Client: The target is a hydrogenase-formation chaperone of the HypC/HybG/HupF family, from Pseudomonadota: MCLAIPVQVKEVLPGEMARVTLDGVSKVISTALVDDVKPGDYLVLHVGYALAKIEPEEAERTLELIRQAAEGAAA
The starting binder is an antibody Fv, heavy chain then light chain: VH: EVQLVQSGAEVKKPGESLRISCKGSGYISIYDLITWVRQMPGKGLEWMGRIDPSNSDTNYSPSFQGHVTISADKSISTAYLQWSSLKASDTAMYYCARVDGIFASGFDYWGQGTLVTVSS VL: DIQMTQSPSSLSASVGDRVTITCRASQSIGGGLNWYQQKPGKAPKLLIYAAASLESGVPSRFSGSGSGTDFTLTISSLQPEDFATYYCQQYDPSLTWTFGQGTKVEIK

Predicted complex (target, then binder):
Amino acid sequence: MCLAIPVQVKEVLPGEMARVTLDGVSKVISTALVDDVKPGDYLVLHVGYALAKIEPEEAERTLELIRQAAEGAAA
Amino acid sequence: EVQLVQSGAEVKKPGESLRISCKGSGYISIYDLITWVRQMPGKGLEWMGRIDPSNSDTNYSPSFQGHVTISADKSISTAYLQWSSLKASDTAMYYCARVDGIFASGFDYWGQGTLVTVSS
Amino acid sequence: DIQMTQSPSSLSASVGDRVTITCRASQSIGGGLNWYQQKPGKAPKLLIYAAASLESGVPSRFSGSGSGTDFTLTISSLQPEDFATYYCQQYDPSLTWTFGQGTKVEIK
Repeated sequence: MCLAIPVQVKEVLPGEMARVTLDGVSKVISTALVDDVKPGDYLVLHVGYALAKIEPEEAERTLELIRQAAEGAAA
Repeated sequence: EVQLVQSGAEVKKPGESLRISCKGSGYISIYDLITWVRQMPGKGLEWMGRIDPSNSDTNYSPSFQGHVTISADKSISTAYLQWSSLKASDTAMYYCARVDGIFASGFDYWGQGTLVTVSS
Repeated sequence: DIQMTQSPSSLSASVGDRVTITCRASQSIGGGLNWYQQKPGKAPKLLIYAAASLESGVPSRFSGSGSGTDFTLTISSLQPEDFATYYCQQYDPSLTWTFGQGTKVEIK
């Protein structure tokens, strides 16, 4: 099981796919499980598939929590 | 760079137990999964199962469920594949591979393989 | 369990030829398909992920296409170093991850 990580859509692609970014990393993932994906949307991923859209405020909160957990292990 | 280093080749007899290892080093994320792949001599690739080392959550191919055990020790970045009782049909090359647990952009880093030979 | 069927099982071609390998899934997998190259005695190498996305460092003569059940790997101009066996692999997280049986490419 992997942690669901929010990413931002940069480009919608044919075949129910999208190019997304997280921390400067850009990858193509499947949007087959989520309707009406648009550039700028935030998505929650699981193993290369988008599971849901989330609101930008909630996406940024989730990313901050993940960042803090990673830093807390070092601090 | 990410590296996966597997334990050395094994020669065993039917009925013996065996555990082989896959040690990760370099930039390994807590989101990464480790998968095991079998390749019998002269045959294709067969997915055996995967493990999330952070919580030991495992998934097996139906063909391998109950026949092998996949485990991990995250404190030493190591995944394991083990048999309680080997059969001659277990003779094969065994690979571990890393899977990005966020993007799942394929098995992008592979171990060098562990050859297991089981013969009487 | 999903079955992945590759065609052909093997082929021979000349340097410079366009080579096409197909992979069919027993049910729709969207774009959740990878392609790998394996040379004798070596671990497999990822070429294509998400059906059509080229992995970093892979020559541009390799391309992938398809979605749903039918997928294609194309080598636009076969090179001597492309002698290998090629595997497709589905990775839908709700399913087991399955490889095709492989396609052996021999250079004449």

Consultant: Number each chain straight through from its first residue, not by an antibody scheme. Structures and effects on binding are all computed here; nothing has been measured at the bench.

Client: Where does the starting design sit?

Consultant: On a largely greasy patch of the target's strands and loops. In the model, heavy-chain I102 and F103, in CDR-H3, cover target I5, V7, V20 and L45, and F103 also lies along K27. Backbone hydrogen bonds tie that loop to target V47 and G48. Heavy-chain Y31 touches L3 and I5. The light chain reaches K27 with Y49, V28 with A50, and the V47 to Y49 stretch with its third CDR.

Client: Take light-chain S53V, in CDR-L2. How does that mutant do?

Consultant: It is level with the incumbent by the score, so the starting design stays. Serine only grazes target V28, while valine rests against it. Light-chain Y49 loses K27 and P93 loses V47, though, so the gain may simply be offset.

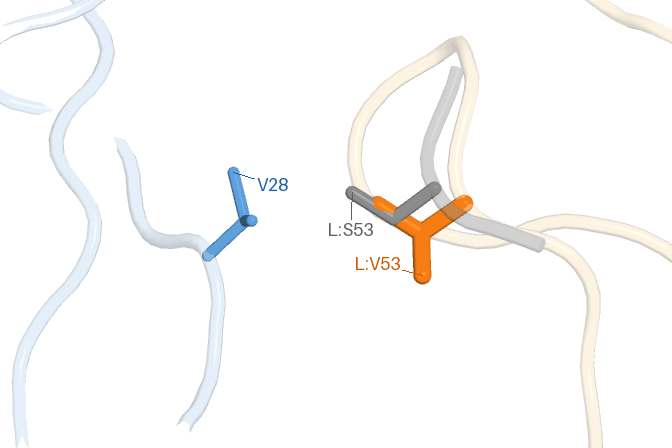
Light-chain S53V beside target V28, with the old side chain in gray, the new one in orange and the target in blue. Only one of the repeated predictions is pictured each time, with dashes for its possible hydrogen bonds; the text follows the consensus of the predictions, so the two can differ.

Client: Now three edits together: heavy-chain A104V, light-chain Y49N and light-chain S53V.

Consultant: That mutant is inferior by the score, and the incumbent stays. Before the edits, A104 touches target V47 and light-chain Y49 covers K27. The mutant's predicted pose is too uncertain to read contacts from. Asparagine is smaller than tyrosine and has no ring, which may matter, but the trio can't be split.

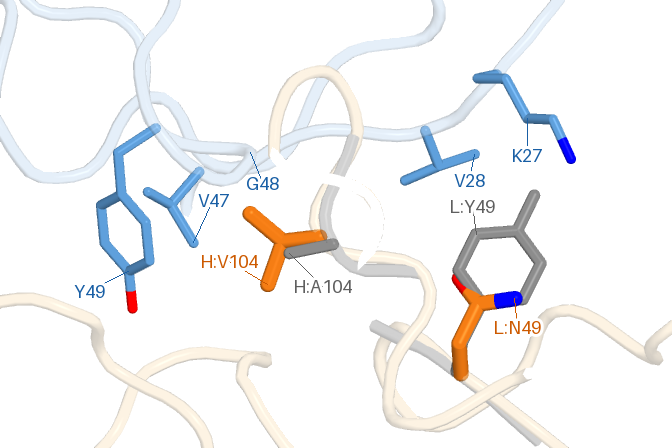
Heavy-chain A104V and light-chain Y49N, near target K27, V28, V47, G48 and Y49.

Client: And light-chain G31A, A50Q and W97F as a set?

Consultant: No real difference in the prediction; the incumbent is kept. Q50 swaps A50's contact with target V28 for a side-chain hydrogen bond to the backbone of G48, and light-chain E55 gains a salt bridge with K27. Against that, F97 no longer holds V47 as W97 does, A31 merely grazes target Y49, and some heavy-chain contacts with V47 and L45 go. Gains and losses plausibly cancel.

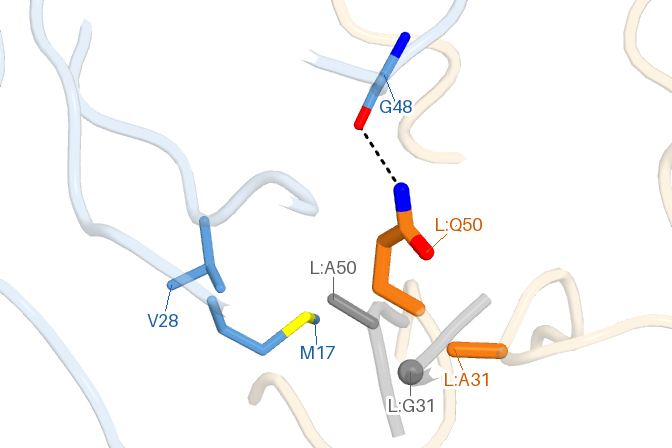
Light-chain A50Q and G31A, near target M17, V28 and G48.

Client: What about heavy-chain G101L and S105D, both in CDR-H3, with light-chain Y49F?

Consultant: The triple mutant comes out behind in the prediction, so nothing changes hands. In the incumbent, G101 makes a backbone hydrogen bond with target V47, S105 sits at the edge of K27, and light-chain Y49 covers K27. The new pose can't be trusted in detail. Leucine puts bulk where glycine has no side chain, a possible cause, but no edit here is tested alone.

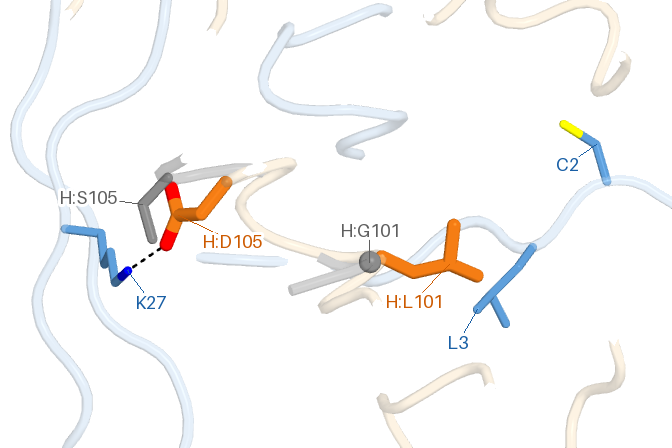
Heavy-chain G101L and S105D, near target C2, L3 and K27.

Client: Heavy-chain D57S, in CDR-H2?

Consultant: It scores about the same as the incumbent, which remains. Neither aspartate nor serine has a steady contact with the target, so a flat result is unsurprising.

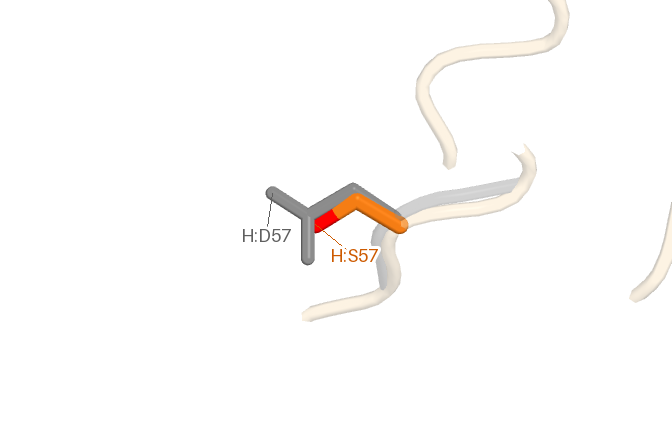
Heavy-chain D57S, with the old binder laid onto the new pose and no target residue close enough to draw.

Client: Does a much larger residue there, heavy-chain D57W, behave differently?

Consultant: No, this mutant is also on a par with the incumbent, which holds its place. Even tryptophan finds no steady contact. Light-chain S67 picks up target G15, with no visible benefit to the score. The position seems to lie outside the working interface.

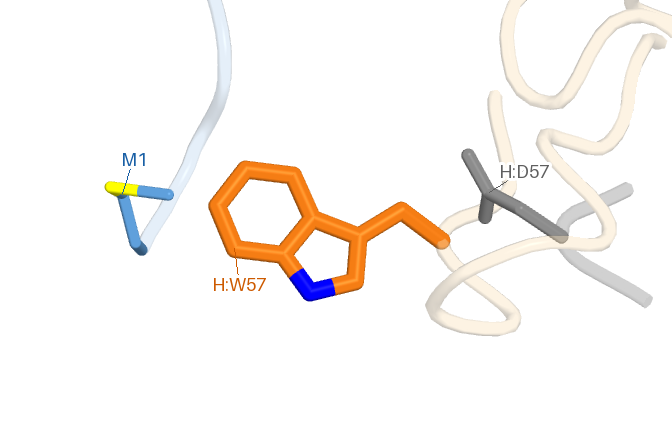
Heavy-chain D57W, with target M1 drawn.

Client: Light-chain Y91F, in CDR-L3, removes just a hydroxyl. What happens?

Consultant: Little: the prediction puts it neck and neck with the incumbent, which stays. Y91 lies against target Y49, and F91 touches it only lightly. Light-chain Y49 also loses K27. The hydroxyl at position 91 appears to contribute little.

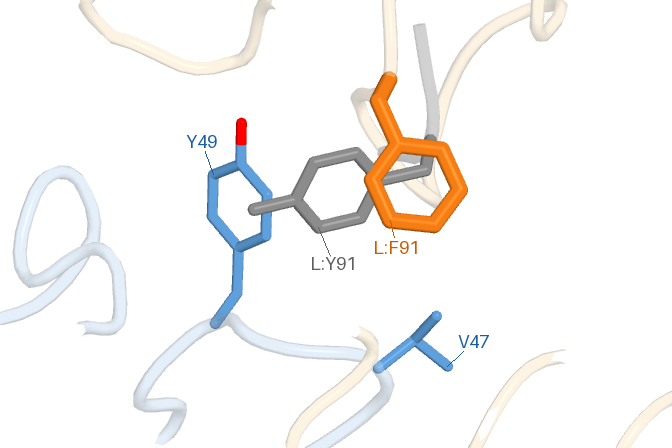
Light-chain Y91F, near target V47 and Y49.

Client: Heavy-chain Y31W, in CDR-H1?

Consultant: Again a tie by the score, and the incumbent is unchanged. Both side chains rest on target L3 and I5. One large aromatic ring replaces another, so similar contacts and a similar score fit together.

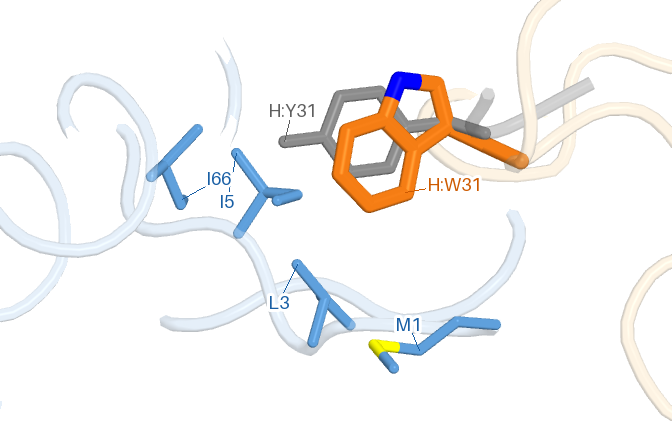
Heavy-chain Y31W, near target M1, L3, I5 and I66.

Client: Light-chain G32M, in CDR-L1?

Consultant: This mutant is superior by the score and becomes the incumbent. Glycine, with no side chain, only brushes target Y49. Methionine lies against S30, G48 and Y49. Light-chain Y49 gives up K27, yet the prediction still improves. The likely reason is that a flexible, greasy side chain now covers surface that glycine leaves bare.

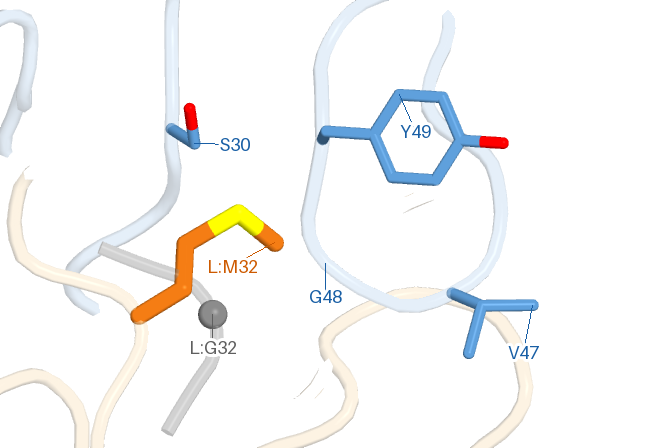
Light-chain G32M, near target S30, V47, G48 and Y49.

Client: With M32 carried forward, try heavy-chain F103W and S105Y plus light-chain S53F.

Consultant: That mutant is far inferior by the score, so the M32 design stays. In it, F103 is buried among target V7, V20, K27 and L45, and S105 touches K27. The mutant's pose is too unsure to interpret. Three larger aromatic side chains may be more than the site can accommodate, but which one does the harm is unknown.

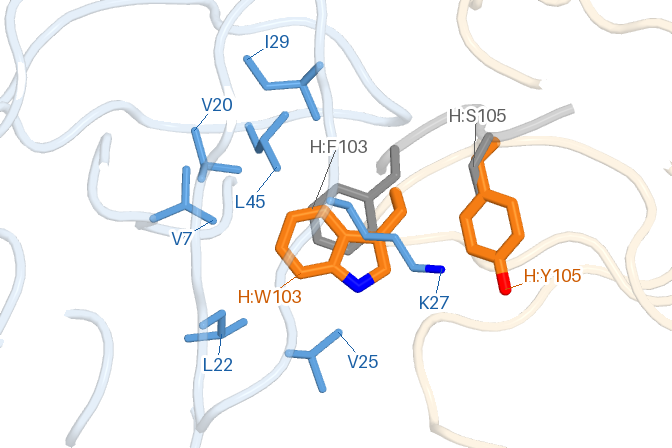
Heavy-chain F103W and S105Y, near target V7, V20, L22, V25, K27, I29 and L45.

Client: Heavy-chain Y31W again, now with light-chain Y49H and W97K?

Consultant: It comes out behind in the prediction, and the incumbent stands. W31 keeps L3 but loses C2, I5 and the hydrogen bond that Y31's side chain makes to the backbone of L3. H49 still reaches the backbone of V28 through its side chain. K97 loses W97's contact with V47, and heavy-chain L33, G101 and I102 each lose a contact too. A charged lysine suits greasy V47 poorly, which may contribute, though the edits can't be separated.

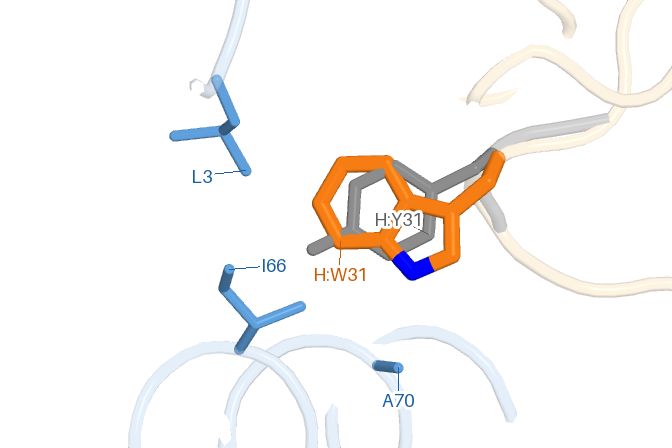
Heavy-chain Y31W, with the old binder laid onto the new pose, near target L3, I66 and A70.

Client: Heavy-chain L33V, in CDR-H1, is a small trim. Its effect?

Consultant: This mutant is inferior by the score; the incumbent remains. L33 touches target V47, whereas V33 has no steady contact, and light-chain W97 loses V47 as well. The shorter side chain probably leaves V47 less well covered.

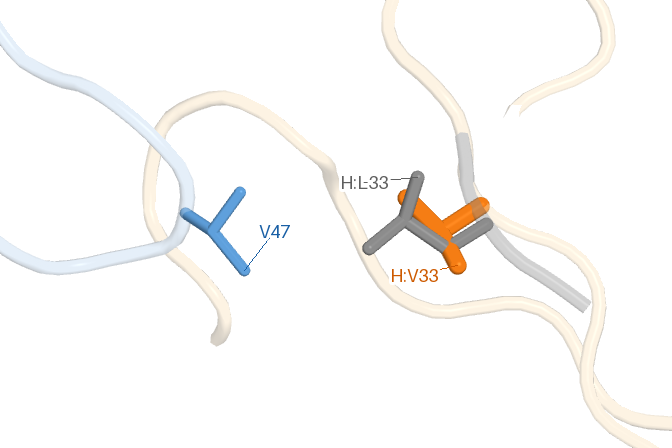
Heavy-chain L33V, near target V47.

Client: Heavy-chain G101Y and S105D with light-chain Y49F?

Consultant: It falls far behind in the prediction, and the incumbent is retained. G101's backbone bond with V47, S105's contact with K27 and light-chain Y49's contact with V28 are all in play, but the new pose is too doubtful to show what becomes of them. As with G101L, a bulky residue replaces glycine, alongside the same two partner edits. That makes bulk at 101 a suspect, not a proven cause.

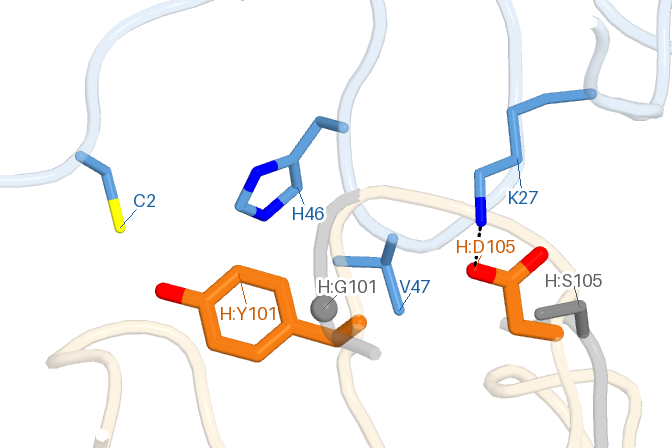
Heavy-chain G101Y and S105D, near target C2, K27, H46 and V47.

Client: Heavy-chain F103E, on its own?

Consultant: Far inferior by the score; the incumbent stays. F103 touches V7, V20, K27 and L45. Glutamate could in principle attract K27, but its charge is a poor match for the greasy residues around it, which is the likelier explanation. No reliable pose is available to confirm it.

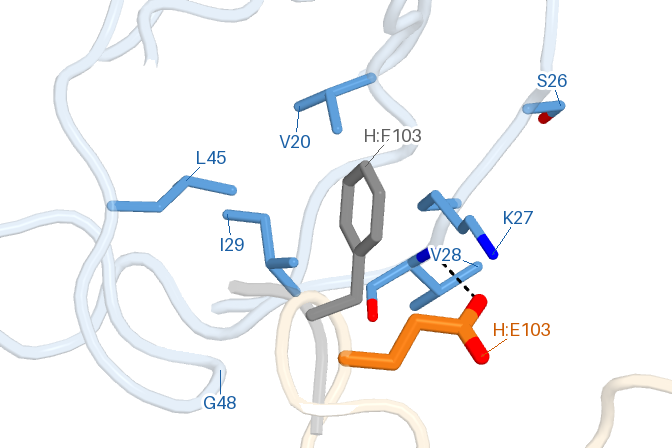
Heavy-chain F103E, near target V20, S26, K27, V28, I29, L45 and G48.

Client: Light-chain P93I, in CDR-L3?

Consultant: It comes out ahead in the prediction and takes over as the incumbent, now carrying M32 and I93. Proline touches target Y49; isoleucine touches both Y49 and V47. The broader greasy contact is a reasonable explanation.

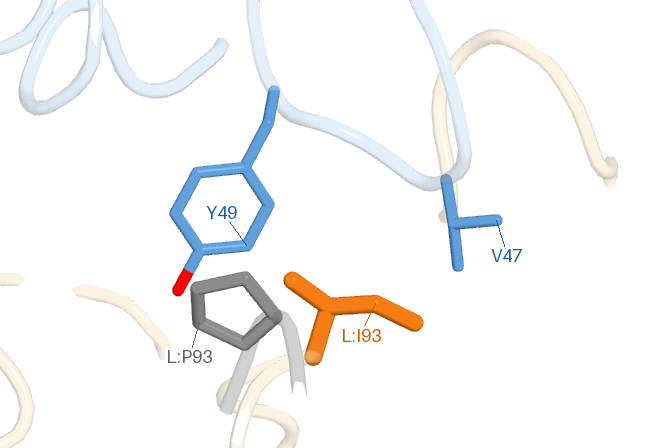
Light-chain P93I, near target V47 and Y49.

Client: From there, light-chain Y49D, alone?

Consultant: The mutant is far inferior by the score, and the incumbent is kept. The side chain of Y49 both lies against V28 and hydrogen-bonds to its backbone. D49 has no steady contact, and heavy-chain S105 loses its hydrogen bond to K27. Aspartate is probably too small and too charged to replace the tyrosine.

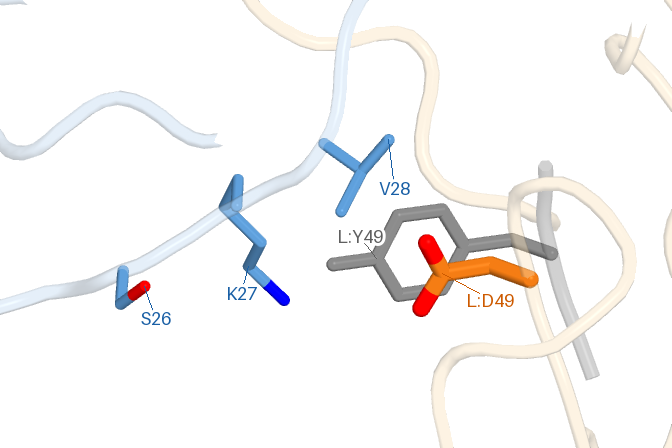
Light-chain Y49D, near target S26, K27 and V28.

Client: Heavy-chain Y31R and F103L together with light-chain S53V?

Consultant: This triple mutant is superior by the score and becomes the incumbent. R31 leaves C2, L3 and I5 for L22 and a salt bridge with D23, a sensible pairing of opposite charges. L103 keeps only L22 and K27 from F103's wider set. V53 rests on V28, heavy-chain I102 adds L22, and light-chain E55 gains a salt bridge with K27, while S105 loses its hydrogen bond there. The credit belongs to the trio: S53V alone made no difference in the starting design, and the other two are untested singly.

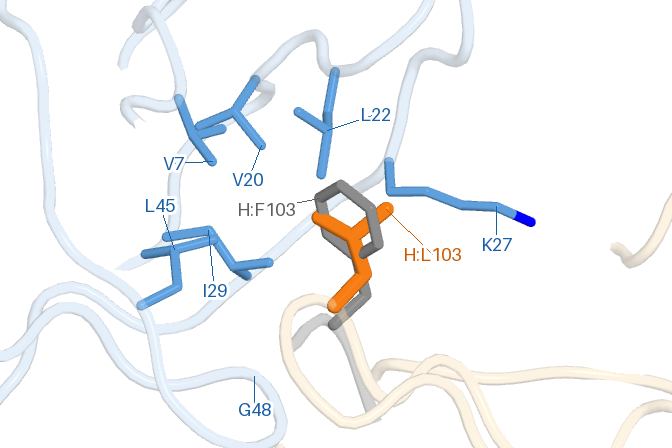
Heavy-chain F103L, near target V7, V20, L22, K27, I29, L45 and G48.

Client: Heavy-chain D100E, in CDR-H3?

Consultant: It comes out behind in the prediction, so the incumbent stays. D100 only skims V47, and E100 has no steady contact. S105 regains its hydrogen bond to K27, but light-chain E55 loses its salt bridge there. The charge is unchanged and the side chain is just longer, so these contacts explain the drop only in part.

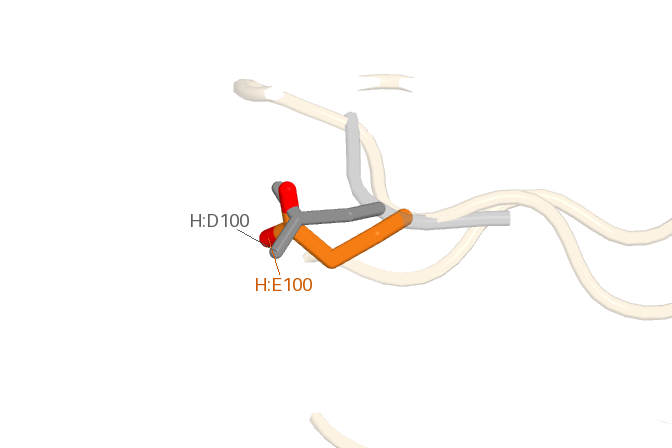
Heavy-chain D100E, with no target residue close enough to draw.

Client: Which design is best overall, then?

Consultant: The one with heavy-chain Y31R and F103L and light-chain G32M, S53V and P93I. It is far superior to the starting design by the score, though its modelled interface earns only moderate confidence. Heavy chain then light chain: VH: EVQLVQSGAEVKKPGESLRISCKGSGYISIRDLITWVRQMPGKGLEWMGRIDPSNSDTNYSPSFQGHVTISADKSISTAYLQWSSLKASDTAMYYCARVDGILASGFDYWGQGTLVTVSS VL: DIQMTQSPSSLSASVGDRVTITCRASQSIGGMLNWYQQKPGKAPKLLIYAAAVLESGVPSRFSGSGSGTDFTLTISSLQPEDFATYYCQQYDISLTWTFGQGTKVEIK

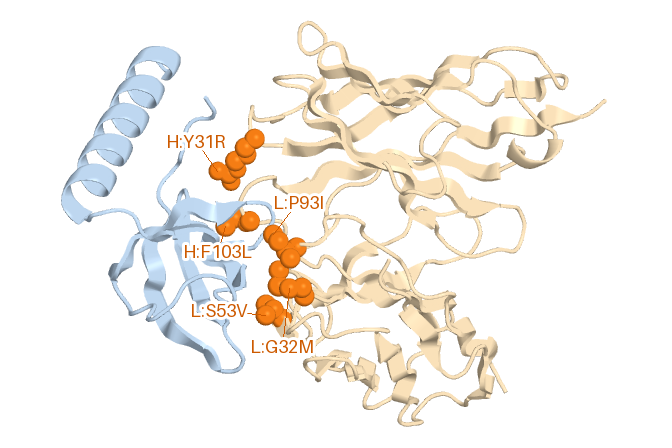
The whole complex, target in pale blue and binder in pale orange, with the side chains that differ from the start as orange spheres.

Client: So what does this target want from a binder?

Consultant: The predictions favor greasy side chains over the target's greasy patch. On the heavy chain, position 103 needs one: phenylalanine serves, leucine works within the winning trio, and glutamate is to be avoided. Leucine at 33 is preferred to valine. Keep glycine at 101, since both bulky replacements sit in losing sets, though never alone. Keep aspartate at 100, for reasons that remain unclear.

On the light chain, methionine at 32 and isoleucine at 93 are the clearest gains, each tested alone, and both reach target Y49. Tyrosine at 49 should stay: aspartate fails badly there, and asparagine, phenylalanine and histidine appear only in losing sets. At 97, an aromatic looks safer than lysine, on mixed evidence.

Charge helps where the target offers a partner. Arginine at heavy-chain 31 can meet D23, and light-chain E55 can meet K27, although neither effect is isolated. Heavy-chain position 57 has no steady contact and looks free to vary, so effort is better spent elsewhere.